The surface this nanobody covers on its target, a bacterial 4-carboxymuconolactone decarboxylase, is largely helical. It takes in a stretch near the N-terminus, where charged side chains mix with small ones, and neighbouring patches from further along the chain.

The target sequence is: MTDKDLYERGMTVRRSVLGDAHVDRSLERATGFDADFQEFITKTAWGQIWTRPGLDIRTRSMLTIAMLAALGKDGELKLHIRATRNTGVTRDEVKEILMQAAVYAGIPAANHAIALARAVYAEMDEEDTKQQSTSRG

The starting nanobody is: EVQLVESGGGQVETGGSLRLSCQASGSTSSIILMAWFRQRPGKEREFVATILVKGGYKTYGSSVKGRFTISRDNAKSTVYLQMNSLKPEDTAVYYCYAVLRGDDSWGQGTQVTVSS

A model of the two together, with the target as the first chain:
Amino acid sequence: MTDKDLYERGMTVRRSVLGDAHVDRSLERATGFDADFQEFITKTAWGQIWTRPGLDIRTRSMLTIAMLAALGKDGELKLHIRATRNTGVTRDEVKEILMQAAVYAGIPAANHAIALARAVYAEMDEEDTKQQSTSRG
Amino acid sequence: EVQLVESGGGQVETGGSLRLSCQASGSTSSIILMAWFRQRPGKEREFVATILVKGGYKTYGSSVKGRFTISRDNAKSTVYLQMNSLKPEDTAVYYCYAVLRGDDSWGQGTQVTVSS
């Protein structure tokens, strides 16, 4: 597999999980300082780890949310909560993941992550209502 | 191993429609997602659309969003690209692409030509 082929695989998976709008914005914001890092993430995380046969995309999505909540990575956590629409992790399952994190990573971290999840869900619901109104109109 | 065979290409006038098909064969249970790419004359290959096999989530390139629709057969070995409101700029070789667990596969391509 060539390096270009690995990048294309990774970008395809990345867009499928995170959504095109997010990926396009990340690429537009990239500068010479971080372009190599964005390429590295695309190849290694999305092209290699997310495509390994041992766990499906849904399970990887759940693990990622748990780790980001435990580590307090707010921006990435919000992104991956939103990505659950694509990966097939339900809101009830996100709740269960964060309940698990309360036991093993601490109640303050889980409480913060729950607040972030509520905010993301409110944004998604607002977006869905706007899209429905636009389609009718 | 997975083999991908595209069909449904051809010539159509501006504003017309075409439906591309991609038949997958071999170890198809290993497919994570299927996608369409295209290569326009003198251009690099570019992303058109994807569909996740589980869950069915679809994504689209900005130049085709709203005009093209990717879908997958319930019998599960075929992905489609419905192309509406075609423009001369859509003239390209369209490639089927599949990401497998630990691998990927490309089709041979099918030509789409949109005349003025």

Both chains are numbered sequentially, without any antibody numbering scheme. However plausible they look, the structures and binding effects here are all computed, and none is measured. Each mutant is built on and compared with the best design so far, which we call the template.

Problem: Should we worry that L52T/Y57V/Y97P might wreck binding?

Solution: Yes, binding is predicted to worsen. In the template, the binder's CDR2 residues Leu52 and Tyr57 lie against target Ser16, Tyr57 also reaches target Asn86, and Tyr97 in CDR3 rests on target Thr12. All three replacements are smaller and may cover less surface, but the mutant cannot be placed reliably on the target, so its contacts are unknown.

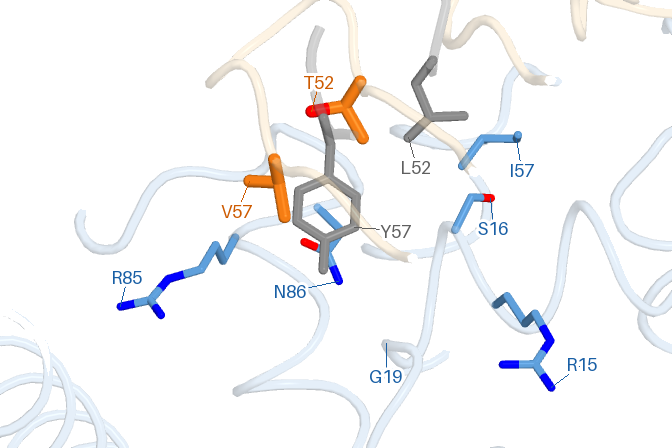
Y57V and L52T near target Ser16, Gly19 and Asn86, with old side chains gray, new ones orange and target residues blue. In every panel, a dashed line is a polar contact in that particular model; a bond that most other predictions lack is treated as absent in the text.

Problem: Does L52K bind more tightly or more loosely than the template?

Solution: More loosely, by prediction. Lysine puts a flexible, charged side chain where leucine meets target Ser16. No trustworthy pose emerges, though a charge plausibly suits this uncharged spot poorly.

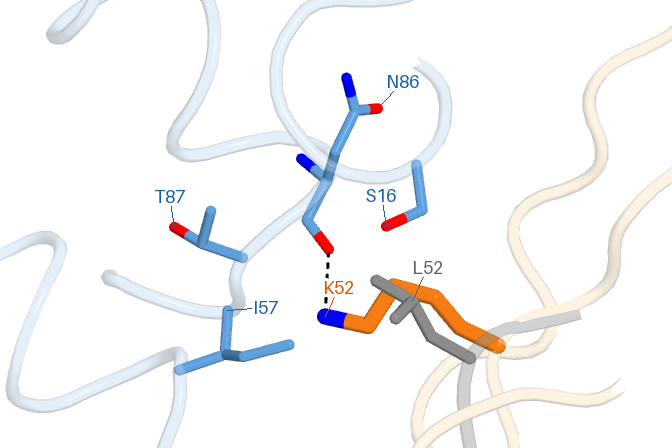
L52K beside target Ser16, Ile57, Asn86 and Thr87.

Problem: Could D104G weaken the interaction?

Solution: Yes, it is expected to. The binder's Asp104, in CDR3, forms a salt bridge with target Arg9. The mutant's placement is uncertain, but glycine has no side chain to supply that pairing and may also loosen the loop.

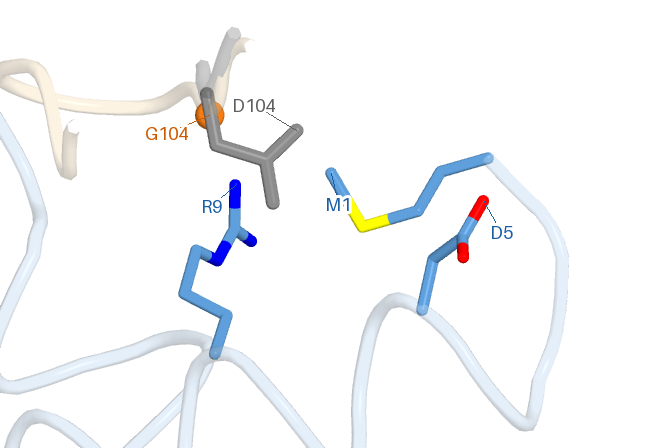
D104G with target Met1, Asp5 and Arg9.

Problem: Does T50F/Y57F cost us anything in binding?

Solution: Yes, some predicted binding is lost. The binder's Thr50, in CDR2, hydrogen-bonds to target Ser16, while its Tyr57 contacts target Ser16 and Asn86. Both mutations remove a hydroxyl, and T50F adds considerable bulk. With no dependable pose, we cannot apportion the loss.

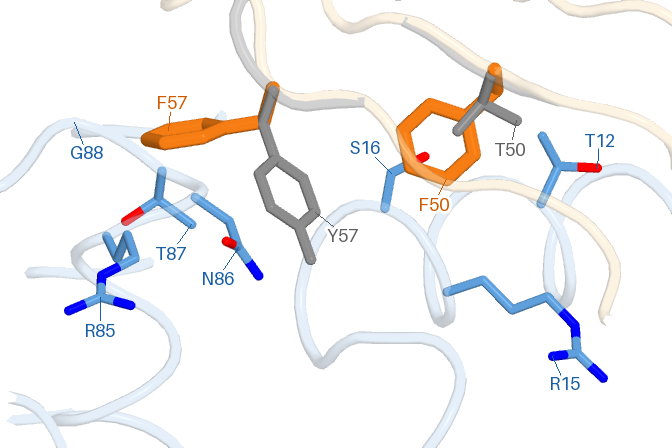
Y57F and T50F laid onto the template's pose, near target Thr12, Arg15, Ser16 and Asn86.

Problem: Does T59Y make the nanobody bind better?

Solution: No, it is modelled to bind worse. Thr59 of CDR2 sits against target Asp20. A tyrosine ring may be too large there, although the mutant's pose is too uncertain to show a clash.

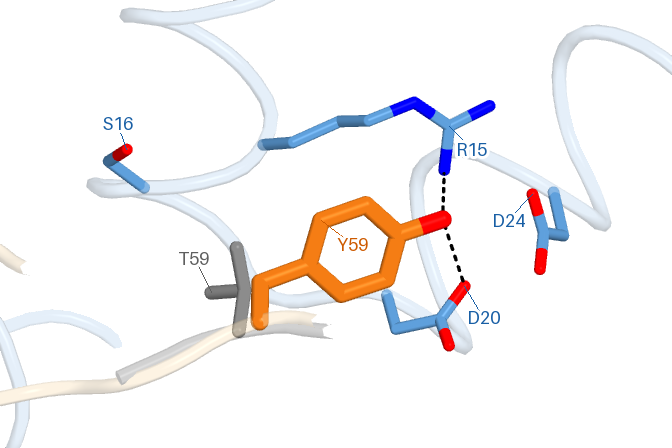
T59Y near target Arg15, Ser16, Asp20 and Asp24.

Problem: Is there reason to fear that I32L/D104E harms binding?

Solution: Yes, the prediction is weaker binding. Ile32 of CDR1 touches target Thr51 and Ile57, and the binder's Asp104 pairs with target Arg9. The mutations keep hydrophobicity and charge, respectively, so shape or reach may matter, but no clear pose is available to tell us.

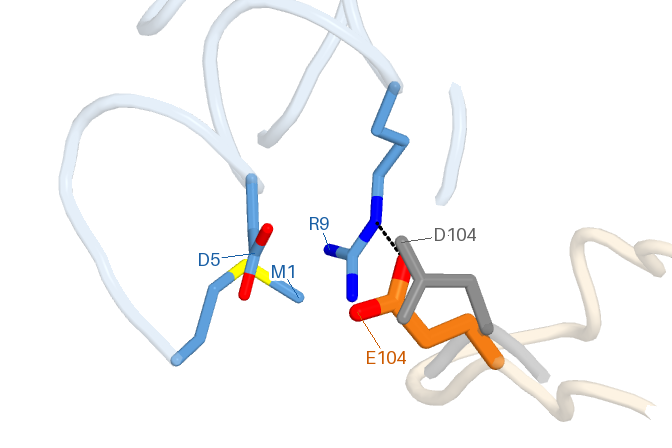
D104E with target Met1, Asp5 and Arg9.

Problem: Would Y57F/R101N hold the target more tightly or more loosely?

Solution: More tightly, in the model, and this mutant becomes the template. The binder's Phe57 keeps the tyrosine's contacts with target Ser16 and Asn86 and adds Gly19, whose lack of a side chain lets a ring approach the backbone. In CDR3, Asn101 rests on target Pro53 as arginine did. Y57F also appeared in a losing mutant, alongside T50F, so we cannot credit it alone.

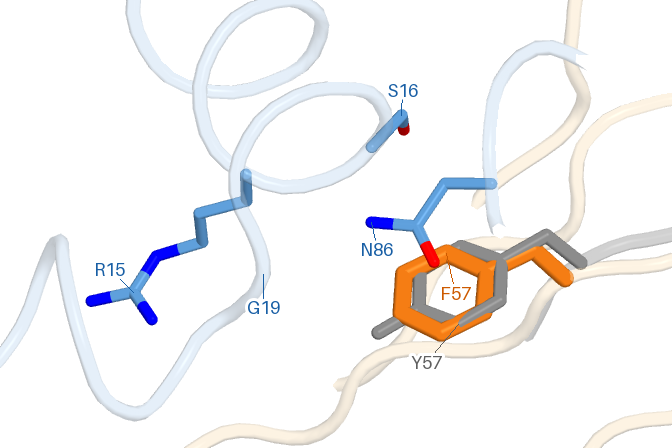
Y57F among target Arg15, Ser16, Gly19 and Asn86.

Problem: Could I32G/Y97D loosen the hold on the target?

Solution: Yes, the predicted loss is large. Glycine removes the binder side chain touching target Ile57, and aspartate replaces the ring on target Thr12 with a short, charged group. Lost nonpolar packing is a reasonable guess, since the mutant has no reliable pose.

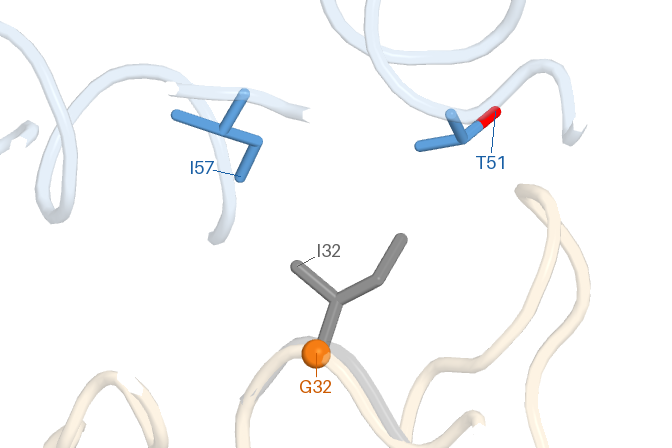
I32G laid onto the template's pose, with target Thr51 and Ile57.

Problem: Do we give up any binding with L33I?

Solution: No, predicted binding improves greatly, and we carry the mutation forward. Leucine at this CDR1 position contacts target Thr12 and Val13; isoleucine keeps both and adds Ser16. The binder's Val99 also gains target Thr12 while leaving Thr51, and a salt bridge from framework Glu44 to target Lys4 disappears. The two isomers differ in where they branch, so the gain probably reflects a closer fit to the helix.

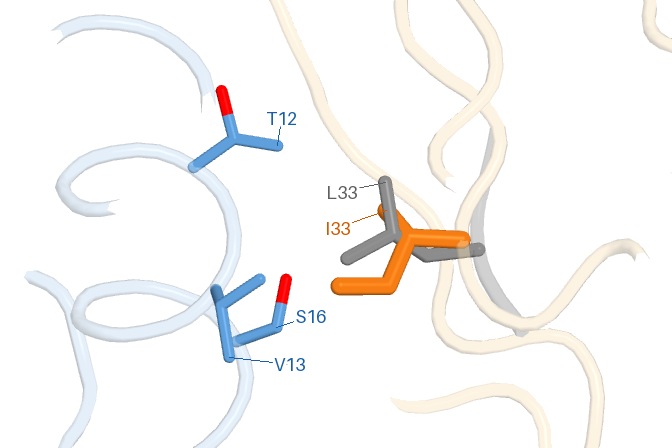
L33I against target Thr12, Val13 and Ser16.

Problem: Does L52F/F57Y/N101W improve binding?

Solution: No, computed binding is far worse. The binder's Leu52 only grazes the target, whereas Phe52 presses on target Ser16, Val17, Ile57 and Asn86. Its Trp101 spreads beyond target Pro53 to Thr51, Asp56 and Ile57. However, the binder's Tyr57 loses target Ser16 and Gly19, and its Lys54 no longer pairs with target Asp56. The added bulk may displace better interactions.

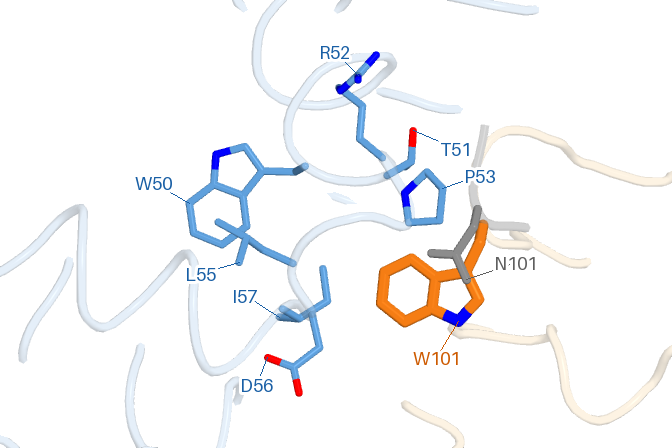
N101W near target Thr51, Pro53, Asp56 and Ile57.

Problem: Need we worry about what T59S does to binding?

Solution: Yes, binding is expected to fall. The binder's Thr59 packs against target Asp20, and serine hydrogen-bonds to it instead. Threonine's methyl group may be worth more than a bond that competes with water. Since tyrosine also fares worse, this position seems particular about size.

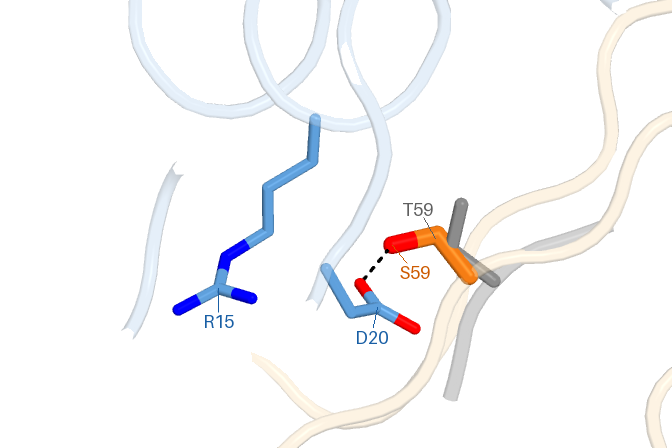
T59S with target Arg15 and Asp20.

Problem: Is S30R/G55T/N101Q a tighter or a looser binder than the template?

Solution: Tighter, by prediction, so it takes over as template. In CDR2, Gly55 has no lasting contact, but Thr55 hydrogen-bonds to the backbone of target Asn86 and lies against Asn86 and Thr87. The binder's Gln101 stays on target Pro53, and its CDR1 position 30 makes no stable contact before or after. Binder Ile32 regains target Ile57, and the Glu44 salt bridge to target Lys4 returns, while that from Lys54 to target Asp56 goes. Thr55 offers the most visible explanation, though it is not tested alone.

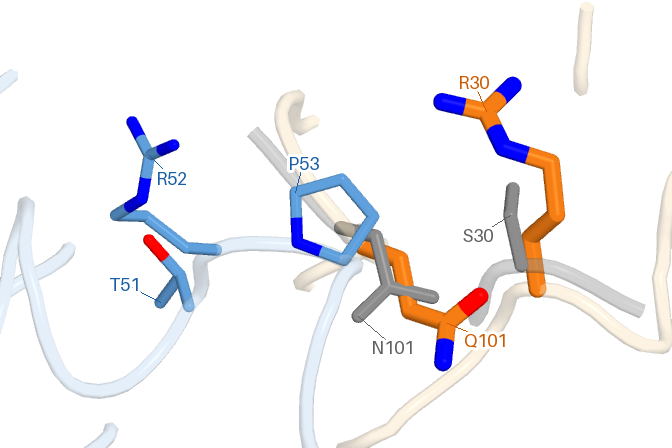
N101Q and S30R, with target Thr51, Arg52 and Pro53.

Problem: Could I32V/Y97W weaken the interaction?

Solution: Yes, severely, according to the model. The binder's Val32 still touches target Ile57, and its Trp97 extends from target Thr12 to Glu8 and Arg9. Meanwhile, binder Val99 loses target Arg9, Thr12 and Val13. The larger ring may be levering its neighbour off the helix.

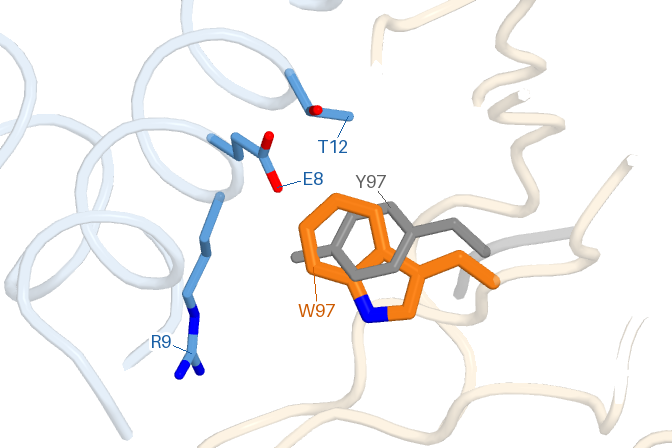
Y97W beside target Glu8, Arg9 and Thr12.

Problem: Does T55I/F57Y/G102D come at a cost in binding?

Solution: Yes, a heavy predicted cost. The binder's Ile55 has no hydroxyl, loses the hydrogen bond to target Asn86, and sits on Thr87 and Gly88 instead. Its Tyr57 keeps the phenylalanine's contacts. In CDR3, Asp102 retains glycine's backbone hydrogen bond to target Thr51 and adds contact with Pro53. The missing bond at position 55 is one suspect, but either accompanying mutation could contribute.

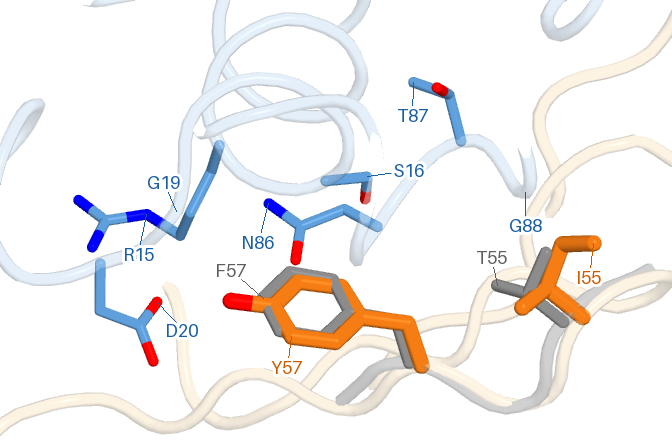
F57Y and T55I near target Ser16, Gly19, Asn86, Thr87 and Gly88.

Problem: Does I33R/T55P/V99P strengthen binding?

Solution: No, it is predicted to bind much worse. The binder's Ile33 and Val99 together cover target Thr12 and Val13, and its Thr55 bonds to target Asn86. Arginine brings charge to a largely nonpolar contact, and prolines restrict the loops' backbones. Any of these could hurt, and the mutant's position on the target remains unresolved.

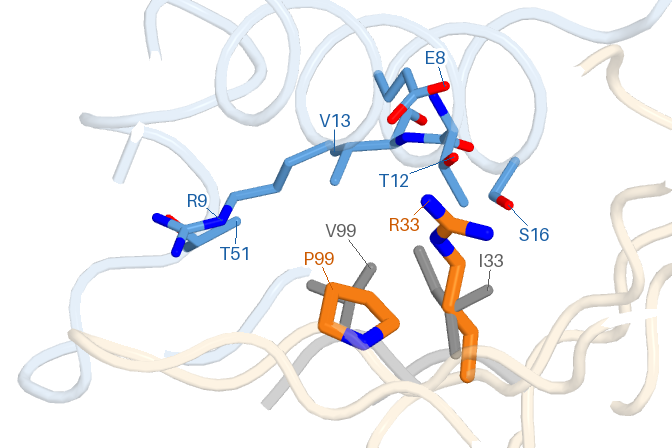
I33R and V99P laid onto the template's pose, near target Arg9, Thr12, Val13 and Ser16.

Problem: Should we be concerned that V99E might ruin binding?

Solution: Yes, modelled binding drops sharply. The binder's Val99 nestles against target Arg9, Thr12 and Val13. Glutamate forms a salt bridge with target Arg9 and touches Thr51, but abandons Thr12 and Val13. This single mutation suggests that compact nonpolar packing is worth more here than another charge pair.

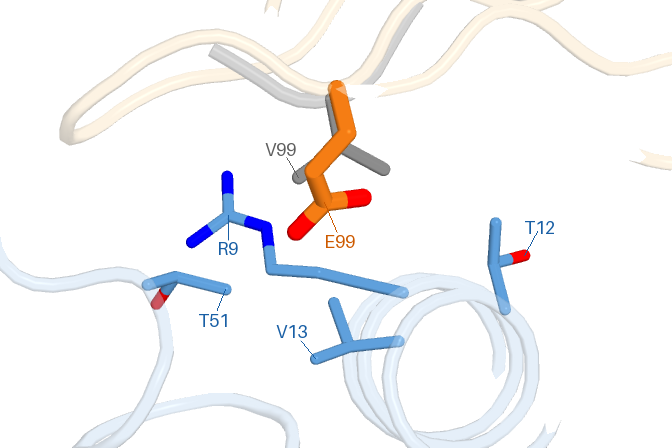
V99E among target Arg9, Thr12, Val13 and Thr51.

Problem: Will T59E/Y97H/D104Y bind more tightly or more loosely?

Solution: Far more loosely, the prediction says. The binder's Glu59 reaches target Gly19 and hydrogen-bonds to the backbone of Asp20, but brings like charges together, and framework Tyr60 loses its own backbone bond to that aspartate. Binder His97 stays on target Thr12. Binder Tyr104 trades the salt bridge to target Arg9 for packing on Met1, Asp5 and Arg9 and a hydrogen bond to Asp5. Poorer electrostatics probably outweigh these additions, along with new contacts from binder Thr50 to target Ser16 and binder Trp106 to target Glu8.

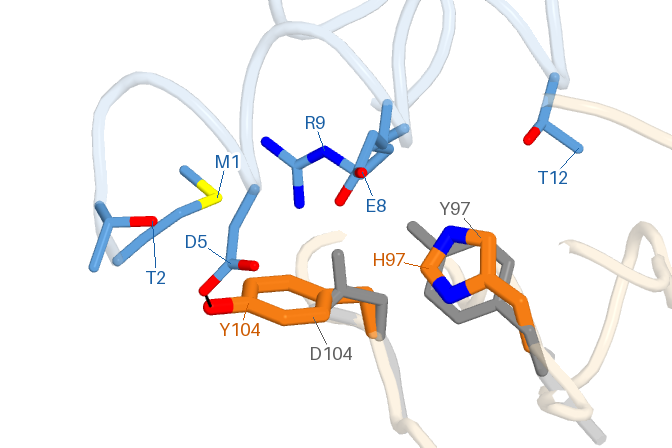
D104Y and Y97H near target Met1, Asp5, Arg9 and Thr12.

Problem: Could V99W/L100Y weaken the nanobody's grip?

Solution: Yes, a large loss is expected. The binder's Trp99 keeps target Val13 but exchanges Arg9 and Thr12 for Thr51 and Ile57. Its Leu100 only brushes target Thr51, and Tyr100 makes no lasting contact. Although binder Trp106 gains target Glu8, binder Ile32 leaves target Ile57, Thr55 leaves target Thr87, and Thr50 loses its hydrogen bond to target Ser16. Such scattered losses suggest that the added bulk unseats the nanobody.

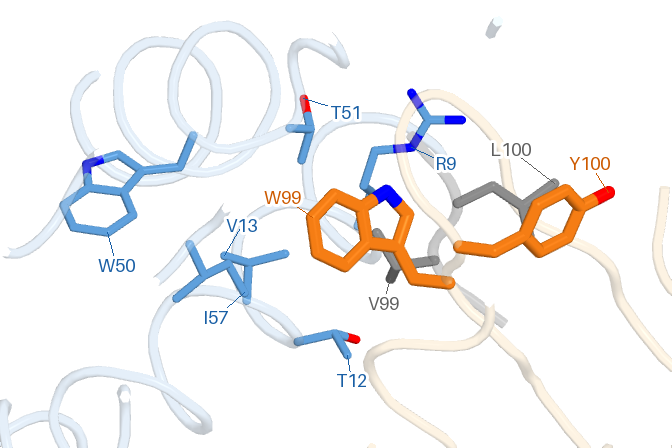
V99W and L100Y, with target Arg9, Thr12, Val13, Thr51 and Ile57.

The best design overall carries S30R/L33I/G55T/Y57F/R101Q. Its interface is modelled with confidence, and it is predicted to bind far better than the starting nanobody.

Its sequence is: EVQLVESGGGQVETGGSLRLSCQASGSTSRIIIMAWFRQRPGKEREFVATILVKTGFKTYGSSVKGRFTISRDNAKSTVYLQMNSLKPEDTAVYYCYAVLQGDDSWGQGTQVTVSS

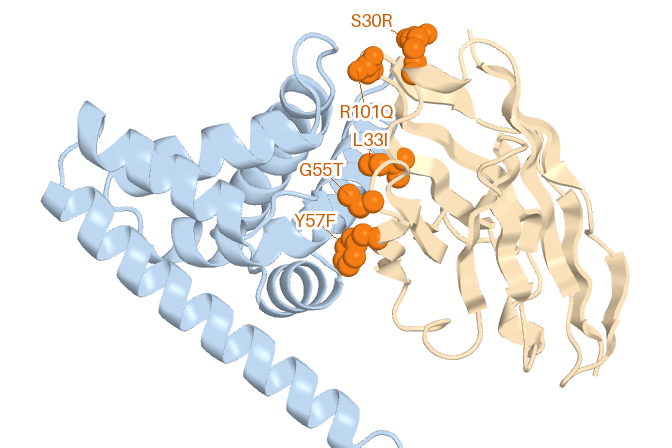
The whole final complex, with the target pale blue, the binder pale orange and side chains that differ from the start as orange spheres.

What, then, does this target want? The predictions favor compact, branched, nonpolar side chains over target Thr12 and Val13. The binder's Ile33 and Val99 supply them, each supported by a single mutation, with Tyr97 alongside and Ile32 on target Ile57.

In CDR2, the predictions favor keeping Leu52 and placing Thr59 against target Asp20. With less certainty, because the mutations come in groups, they favor Thr50 bonding to target Ser16, Thr55 bonding to the backbone of target Asn86, and Phe57 over target Ser16 and Gly19.

Around this core, the preferred design pairs Asp104 with target Arg9, framework Arg45 with target Asp5 and Glu8, and Glu44 with target Lys4. Its Phe47 rests on target Arg15, Gln101 lies on target Pro53, and Tyr60 and Gly102 make backbone hydrogen bonds to target Asp20 and Thr51, respectively.

The predictions argue against charge at binder positions 52 and 99 and against removing Asp104. Mutants with prolines in the contact loops, tryptophan in CDR3, or an acid facing target Asp20 also fare poorly. Added contacts repeatedly fail to pay when existing ones are displaced, so the predictions favor a close fit over a larger side chain.